# Nanobody design review: UPF0213 protein FHW74_001338

The target was UPF0213 protein FHW74_001338 from Gammaproteobacteria.

Target sequence: MNCWFLYLIRTADNRLYTGVTTDTARRLLQHQTGKGARALRGKGALTLVFAQQVGERSQALRIEYRIKQLPKREKERLVAGEIALADLFPDLPAPAIRND

Starting nanobody, numbered sequentially along the chain: QVQLQESGGGLVQPGGSLRLSCAASGFTFSNYRMSWVRQAPEKGLEWVSTILPDGSYIYYKDSVKGRFTVSRDNAKNTLYLQMNSLKPEDAAQYYCARIAFLQSPYGRSPYDLRGQGTQVTVSS

Folding the sequences together gives this model.
């Protein structure tokens, strides 16, 4: 399984962290236990507020870079479902994911 | 069976109030972001509001802020929309919608489930 997810985590102080992973549950646990990103250490409760399949690793890294550059307001619109990831990336390829 | 069922629509005068409900069944309601969306005749779906799975954050379209209130009761698998100070512009078919989380194909819509809707009519 080589499907990658773009995800956003909300910290207790209401900041949004952008990342990519193949397993959002495992990655959230790593962050919660201090084994993940240094930016998330000591930030209190962490909540996974967005996750979407985005395809292969290279595509995920491109999307991560672009999403990290967005103002927080735009990231919040994505979390709210006001805009979709496809609205920001109209050439986003269909993922090579099985629906099983 | 996985479904969403809206209720509570009706006819009100401008300035009136309605409370919509959305009953969820067949899935773990508390895992999902939920939205209210609406559709007026000859218009596309319009996003109205979204509430996070634990209710910790609620987003509103600017034109409804201060008039509409979303809440959820995860123990009862129910989403609510309290609509106050209704305007003719708010008349529409209102749907509750589940935003896909962790398992969605690529798509232009964030919603993977919608109810049948409930009609809100505002007449002068």
């Amino acid at each position: 399984m080589n499907c990658w997810f773009l995800y956003l985590i909300r910290t207790a102080d209401n900041r949004l962290y952008t990342g990519v992973t193949t397993d959002t549950a495992r990655r959230l646990l790593q962050h919660q236990t201090g084994k993940g990103a240094r930016a998330l250490r000591g930030k209190g409760a962490l909540t996974l507020v967005f996750a979407q399949q985005v395809g292969e690793r290279s595509q995920a890294l491109r999307i991560e870079y672009r999403i990290k550059q967005l103002p927080k307001r735009e990231k919040e619109r994505l979390v709210a479902g006001e805009i979709a990831l496809a609205d920001l990336f109209p050439d986003l390829p269909a993922p090579a994911i099985r629906n099983d | 069976q996985v479904q969403l069922q809206e209720s509570g629509g009706g006819l009100v005068q401008p300035g009136g109030s309605l409370r919509l409900s959305c009953a969820a069944s067949g899935f773990t309601f508390s895992n999902y972001r939920m939205s209210w969306v609406r559709q007026a005749p000859e218009k596309g779906l319009e996003w109205v509001s979204t509430i996070l799975p634990d209710g910790s954050y609620i987003y509103y379209k600017d034109s409804v802020k201060g008039r509409f209130t979303v809440s959820r009761d995860n123990a009862k698998n129910t989403l609510y929309l309290q609509m106050n100070s209704l305007k003719p512009e708010d008349a529409a078919q209102y749907y509750c919608a589940r935003i896909a989380f962790l398992q969605s194909p690529y798509g232009r819509s964030p919603y993977d489930l919608r109810g049948q809707g409930t009609q809100v009519t505002v007449s002068s």

All structures and binding effects here were model predictions, and experiments might show something different.

## Trial 1

The starting nanobody, the first template, received two mutations: tyrosine 59 to proline in CDR2 and phenylalanine 101 to histidine in CDR3. Tyr59 had hydrogen-bonded to target Arg10 and Glu76 and lain against Glu76, Val79 and Ala80, while Phe101 had touched target Leu48. In summary, the pair was a predicted setback. No reliable pose emerged. Losing the tyrosine's bonds was a plausible cause, but neither mutation was tested alone.

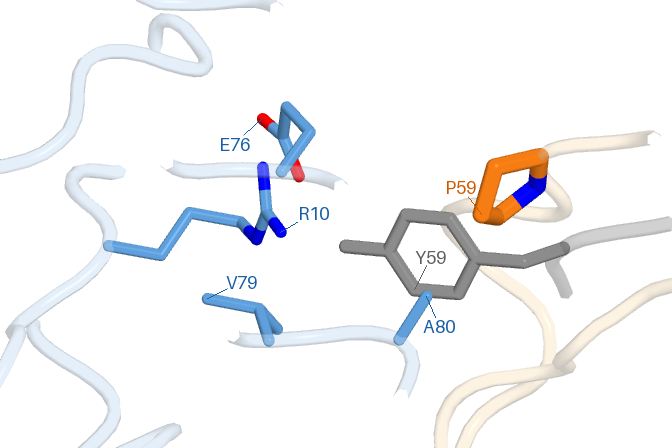
Tyrosine 59 (gray) to proline (orange), with target Arg10, Glu76, Val79 and Ala80 in blue. Throughout, dashed lines are the polar contacts of just the one model drawn; the description keeps to bonds found in a majority of the models.

## Trial 2

Tyrosine 106 to phenylalanine altered a CDR3 ring that had rested along the target loop from Leu92 to Pro95. The variant was predicted to keep the template's affinity, and the template stayed. Phe106 touched target Leu85, Ala86 and Pro95, suggesting that this nonpolar patch had little need of the hydroxyl.

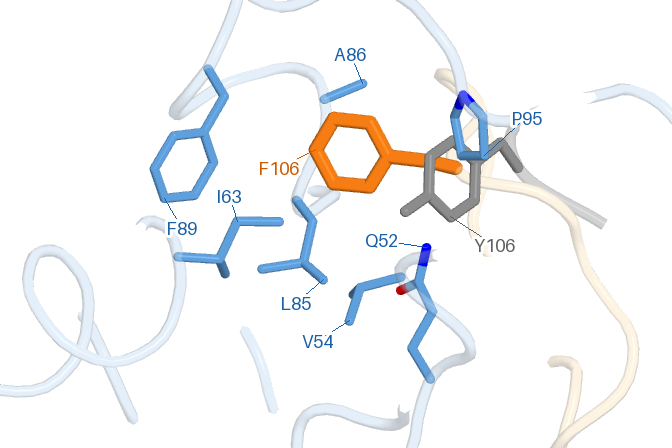
Tyrosine 106 to phenylalanine, with target Leu85, Ala86, Phe89 and Pro95.

## Trial 3

Tyrosine 106 to tryptophan enlarged the same ring beside target Leu92 to Pro95. Affinity was estimated to be higher than the template's, and this variant became the template. Trp106 retained target Ala94 and Pro95 while reaching Ile63, Leu85, Ala86 and Phe89. The broader indole probably spanned hydrophobic surface that a single ring could only partly cover.

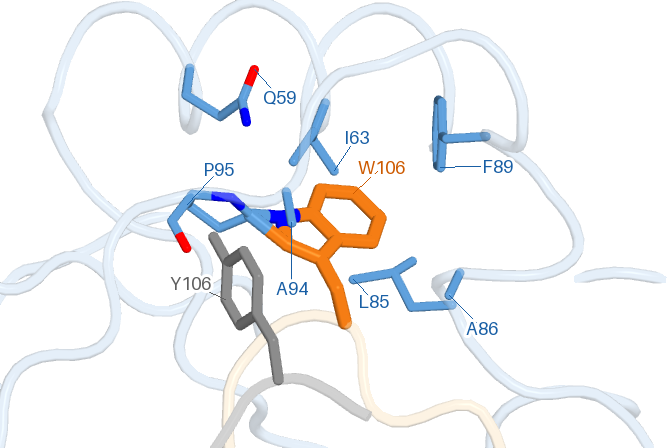
Tyrosine 106 to tryptophan, with target Ile63, Leu85, Ala86, Phe89 and Pro95.

## Trial 4

Tyrosine 57 to alanine in CDR2 accompanied glycine 107 to asparagine in CDR3. Tyr57 had leaned on target Arg10 and Asn14, and Gly107 had grazed target Gln52 and Ala86. Under these mutations, the modelled interface became weaker. The nanobody shifted, Ala57 made no lasting contact, and Asn107 only brushed Ala86. Lost ring packing or lost glycine flexibility could have been responsible.

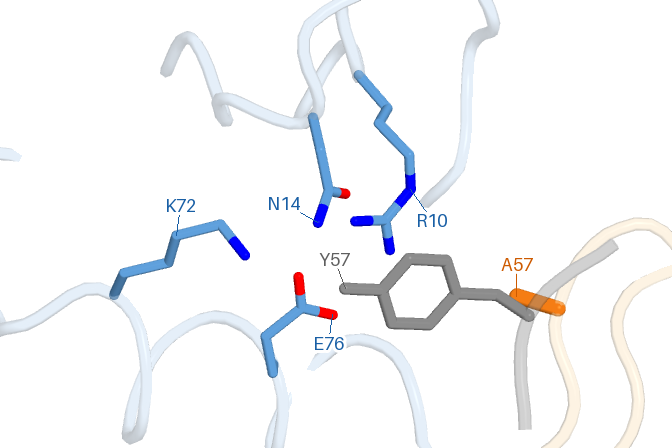
Tyrosine 57 to alanine, with target Arg10, Asn14, Lys72 and Glu76.

## Trial 5

Tryptophan 106 to serine replaced the ring touching target Ile63, Leu85, Ala86, Phe89, Ala94 and Pro95. The prediction amounted to a setback. Ser106 had no consistent partner, presumably being too short and polar for this patch.

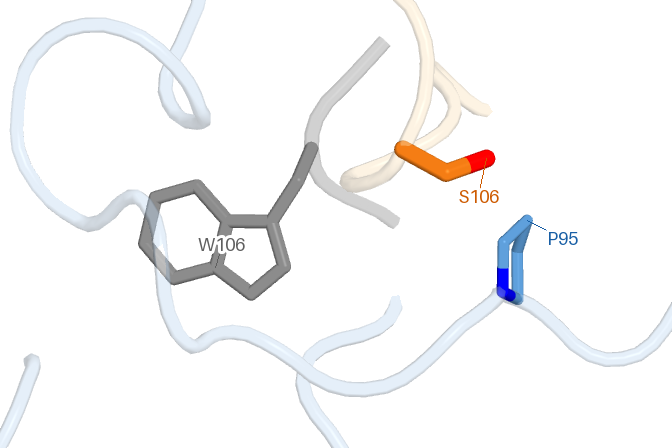
Tryptophan 106 to serine near target Pro95, with the old binder laid onto the new pose.

## Trial 6

Threonine 50 to asparagine and tyrosine 57 to leucine both altered CDR2. Thr50 had packed against target Ala80 and hydrogen-bonded to its backbone, while Tyr57 had contacted target Arg10 and Asn14. The variant was predicted to lose much affinity. It could not be placed with confidence. Altered hydrogen-bond geometry or the missing aromatic face might have mattered, but their effects could not be separated.

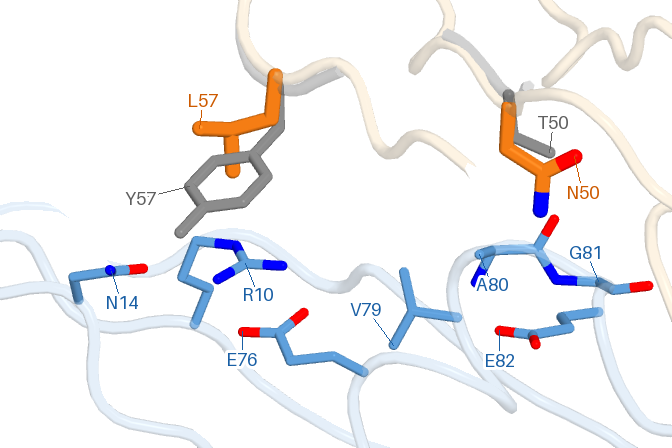
Threonine 50 to asparagine and tyrosine 57 to leucine, laid onto the earlier pose, with target Arg10, Asn14 and Ala80.

## Trial 7

Tyrosine 57 to glutamate was paired with tryptophan 106 to serine, replacing the rings on target Arg10 and Asn14 and on the patch around Phe89. Estimated affinity fell far below the template's. The pose was uncertain. The drop exceeded that for Ser106 alone, which pointed to an added cost from glutamate.

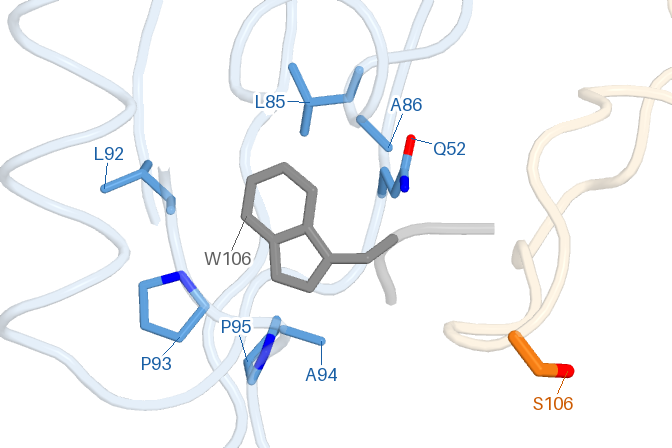
Tryptophan 106 to serine, laid onto the earlier pose, with target Leu85, Ala86 and Pro95.

## Trial 8

Tyrosine 57 to arginine, at the contact with target Arg10 and Asn14, joined tryptophan 106 to serine at the hydrophobic patch. Under this pair, the interface was predicted to weaken. No dependable pose was found. Ser106 had been a setback alone and might have explained the whole loss.

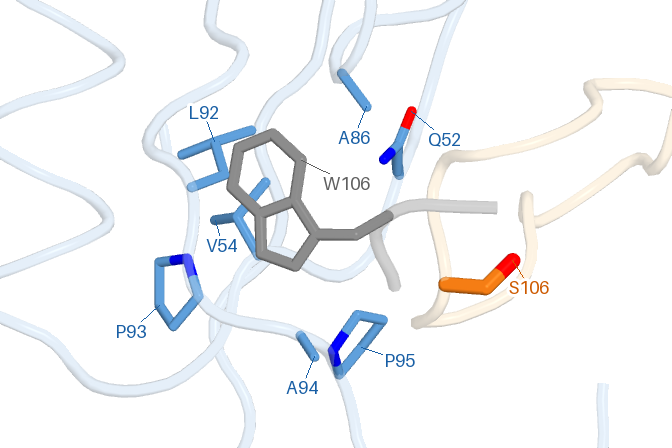
Tryptophan 106 to serine, with target Gln52, Val54, Ala86 and Pro95.

## Trial 9

Arginine 33 to tyrosine changed a CDR1 residue that had hydrogen-bonded to the backbone of target Val79. The computed result was a large setback. With no trustworthy pose, the cause remained open, although a rigid ring might have fitted poorly where a flexible chain had lain.

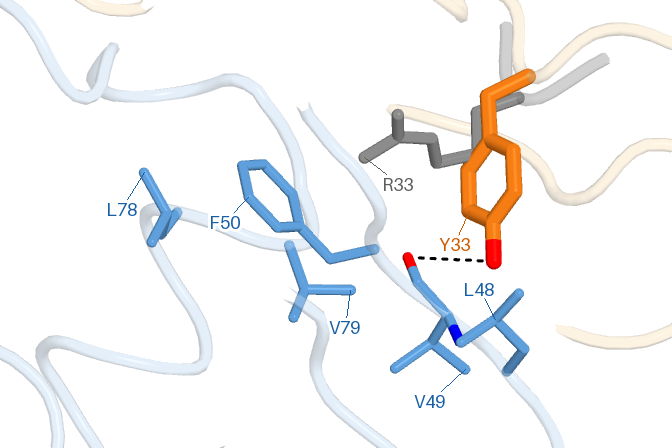
Arginine 33 to tyrosine, with target Val49, Phe50, Leu78 and Val79.

## Trial 10

Tyrosine 57 to glutamate, on its own, replaced the ring against target Arg10 and Asn14. The variant was expected to lose a great deal of affinity. Its placement was unresolved. Despite the prospect of a salt bridge with Arg10, the carboxylate might have been repelled by nearby target Glu76.

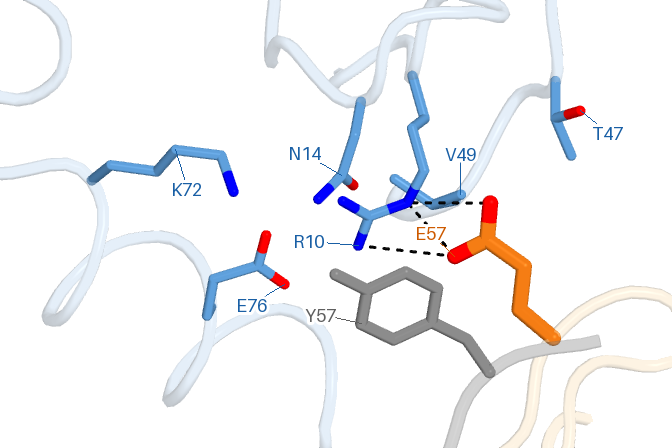
Tyrosine 57 to glutamate, with target Arg10, Asn14, Lys72 and Glu76.

## Trial 11

Isoleucine 99 to arginine changed a CDR3 residue in light contact with target Ala80 and Gly81. Affinity was estimated to be far lower than the template's. No convincing pose remained. A long, charged side chain possibly lacked room or solvation so near the target's backbone.

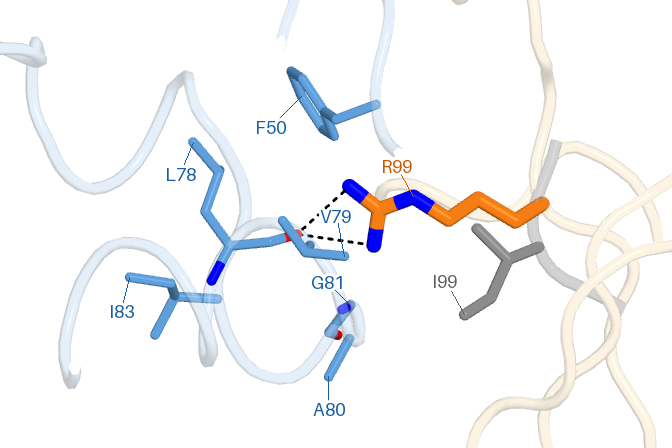
Isoleucine 99 to arginine, with target Val79, Ala80, Gly81 and Ile83.

## Trial 12

Tryptophan 106 to glutamine exchanged the indole on target Ile63, Phe89 and their neighbors for an amide. Under this mutation, the computed interface became weaker. The pose moved, and Gln106 touched only target Ala94. Like serine, glutamine seemed unable to replace a broad hydrophobic face.

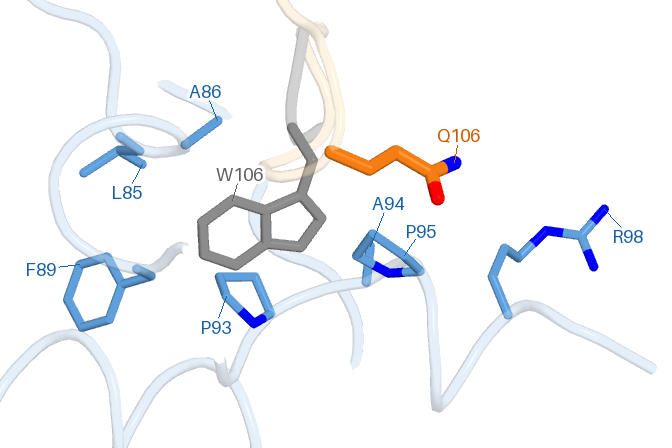
Tryptophan 106 to glutamine, with target Leu85, Phe89, Ala94 and Pro95.

## Trial 13

Arginine 33 to serine shortened the side chain that had bonded to the backbone of target Val79. Overall, this was a neutral change in predicted binding, and it was not kept. Ser33 made no persistent contact. The bond therefore looked dispensable, and tyrosine's earlier penalty more likely reflected its shape.

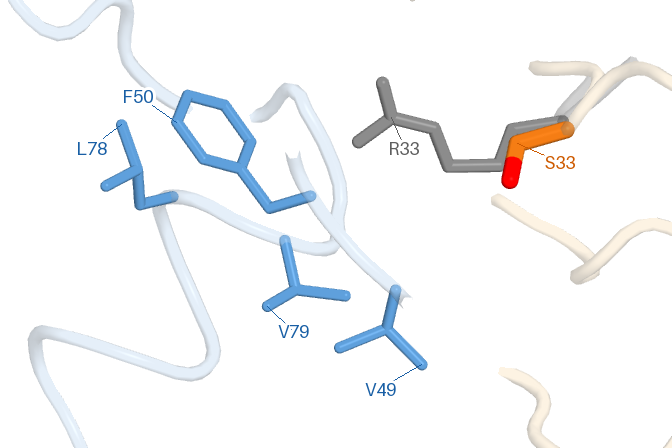
Arginine 33 to serine, with target Val49, Phe50, Leu78 and Val79.

## Trial 14

Tyrosine 57 to arginine and tryptophan 106 to tyrosine revisited the contacts with target Arg10 and Asn14 and with the hydrophobic patch. The variant was predicted to roughly match the template's affinity and was not adopted. Arg57 hydrogen-bonded to Asn14 and lay against Arg10 despite their like charges, while Tyr106 touched target Pro93 to Pro95. The new bond might have offset the smaller ring.

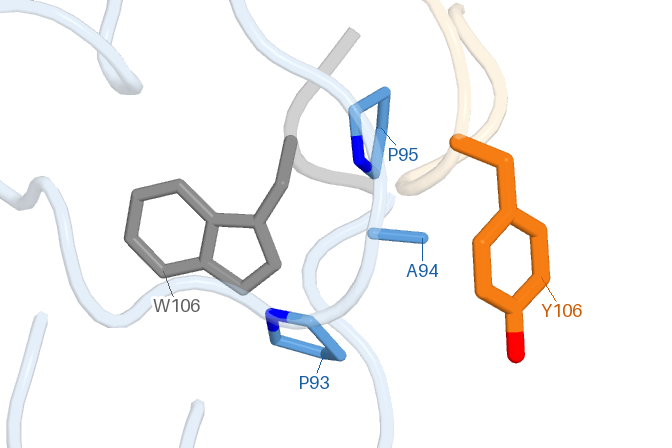
Tryptophan 106 to tyrosine near target Pro93, Ala94 and Pro95, with the old binder laid onto the new pose.

## Trial 15

Leucine 52 to methionine altered a CDR2 residue that had skimmed target Val49 and Val79. Estimated affinity was higher than the template's, and the mutation was carried forward. Met52 settled against Val79, and binder Gln103 gained a backbone-to-backbone hydrogen bond with target Ala51. The unbranched, flexible side chain probably conformed better to the valine.

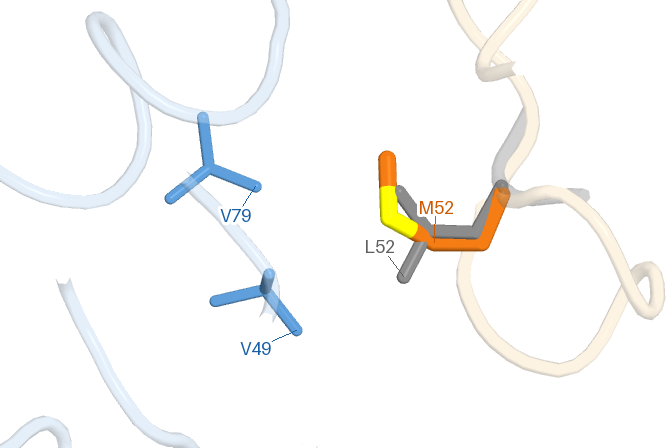
Leucine 52 to methionine, with target Val49 and Val79.

## Trial 16

Phenylalanine 101 to alanine and glutamine 103 to glycine both altered CDR3. In this template, Phe101 had only grazed target Ala51, while Gln103 had touched target Phe50 and Gln52 and paired with the Ala51 backbone. Under these mutations, the predicted interface became much stronger, and both entered the template.

Ala101 still grazed Ala51, and Gly103 kept the backbone bond while adding one to target Gln53. Binder Ser104 paired with the Gln53 backbone, and binder Leu102 moved from target Phe5 to Leu48 and Phe50. Binder Trp47 lost its bond to target Ala80, and Trp106 left target Ala94. Smaller side chains probably let CDR3 align with the target's strand, though neither mutation could be credited alone.

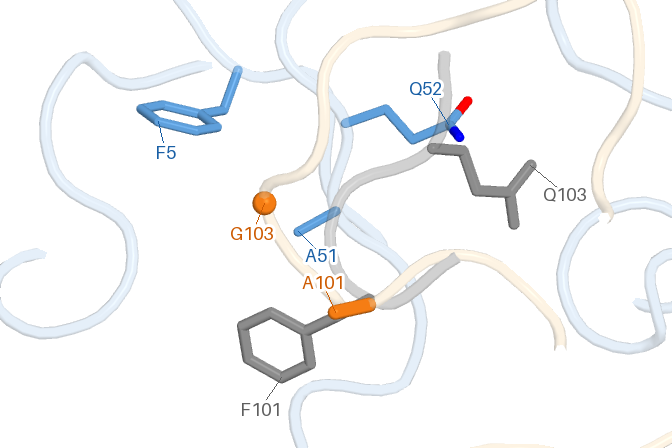
Phenylalanine 101 to alanine and glutamine 103 to glycine near target Phe5, Ala51 and Gln52, with the old binder laid onto the new pose.

## Trial 17

Proline 110 to valine changed a CDR3 residue resting on target Gly81 and Ala84. In sum, the change was predicted to be neutral, and proline stayed. Val110 made the same contacts, so a compact nonpolar side chain appeared sufficient.

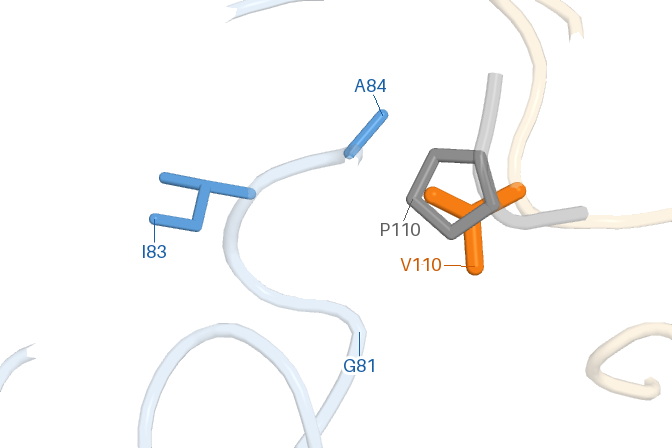
Proline 110 to valine, with target Gly81, Ile83 and Ala84.

## Trial 18

Glycine 103 to glutamine came with tryptophan 106 to phenylalanine. Gly103 had bonded to target Ala51 and Gln53. Trp106 had paired with the Gln53 backbone and touched target Gln52, Val54, Ile63, Leu85, Ala86, Phe89, Leu92 and Pro95. The variant was predicted to lose affinity sharply.

Gln103 made backbone bonds to Ala51 and Gln53 and touched Gln52, but Phe106 reached only Pro95. Binder Ser104 lost its Gln53 bond, and Pro110 left target Ala84. Strand pairing and ring burial might have depended on each other, although the mutations were not separated here.

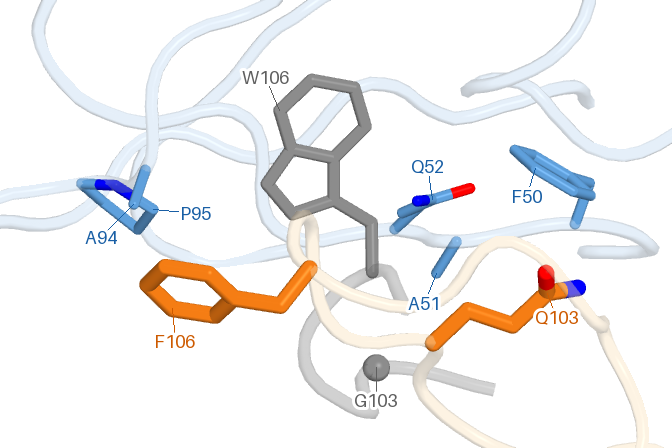
Glycine 103 to glutamine and tryptophan 106 to phenylalanine near target Ala51, Gln52 and Pro95, with the old binder laid onto the new pose.

## Trial 19

Aspartate 112 to glycine removed a CDR3 side chain in marginal contact with target Arg98. The prediction was a major setback. Gly112 had no stable target contact, while binder Tyr57 gained packing against target Asn14, and Trp106 against target Ala94. These contacts did not explain the loss, though aspartate might have supported the loop's shape.

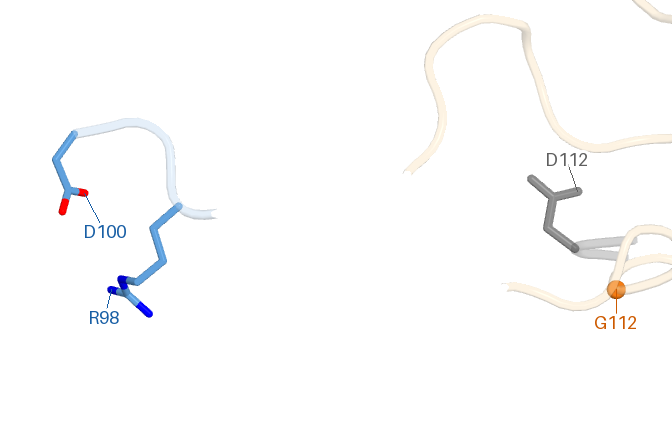
Aspartate 112 to glycine, with target Arg98 and Asp100.

## The best design and what the target favored

The best design came from trial 16 and was predicted to bind far better than the start. It carried leucine 52 to methionine, phenylalanine 101 to alanine, glutamine 103 to glycine and tyrosine 106 to tryptophan.

Final sequence: QVQLQESGGGLVQPGGSLRLSCAASGFTFSNYRMSWVRQAPEKGLEWVSTIMPDGSYIYYKDSVKGRFTVSRDNAKNTLYLQMNSLKPEDAAQYYCARIAALGSPWGRSPYDLRGQGTQVTVSS

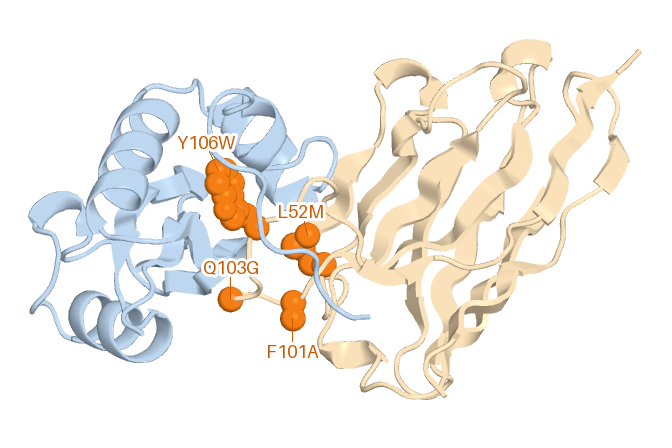
The final complex, with the target pale blue, the binder pale orange and side chains differing from the start as orange spheres.

The predictions favored tryptophan at binder position 106, covering the target's hydrophobic patch around Ile63, Leu85 and Phe89. They also favored a CDR3 backbone paired with target Ala51 and Gln53, with small residues at 101 and 103 together and Leu102 against target Leu48 and Phe50.

Around target Glu76 to Ala80, the preferred binder had flexible, nonpolar Met52 and retained framework Trp47 and the hydrogen-bonding Thr50 and Tyr59, although those retained residues were never tested singly. Tyrosine suited position 57 beside target Arg10 and Asn14, where arginine also seemed tolerable. Serine at 33 and valine at 110 made little difference.

The predictions argued against serine or glutamine at binder position 106, glutamate at 57, tyrosine at 33, arginine at 99 and glycine at 112. Positions 99 and 112 suggested that even residues with little target contact could be costly to change.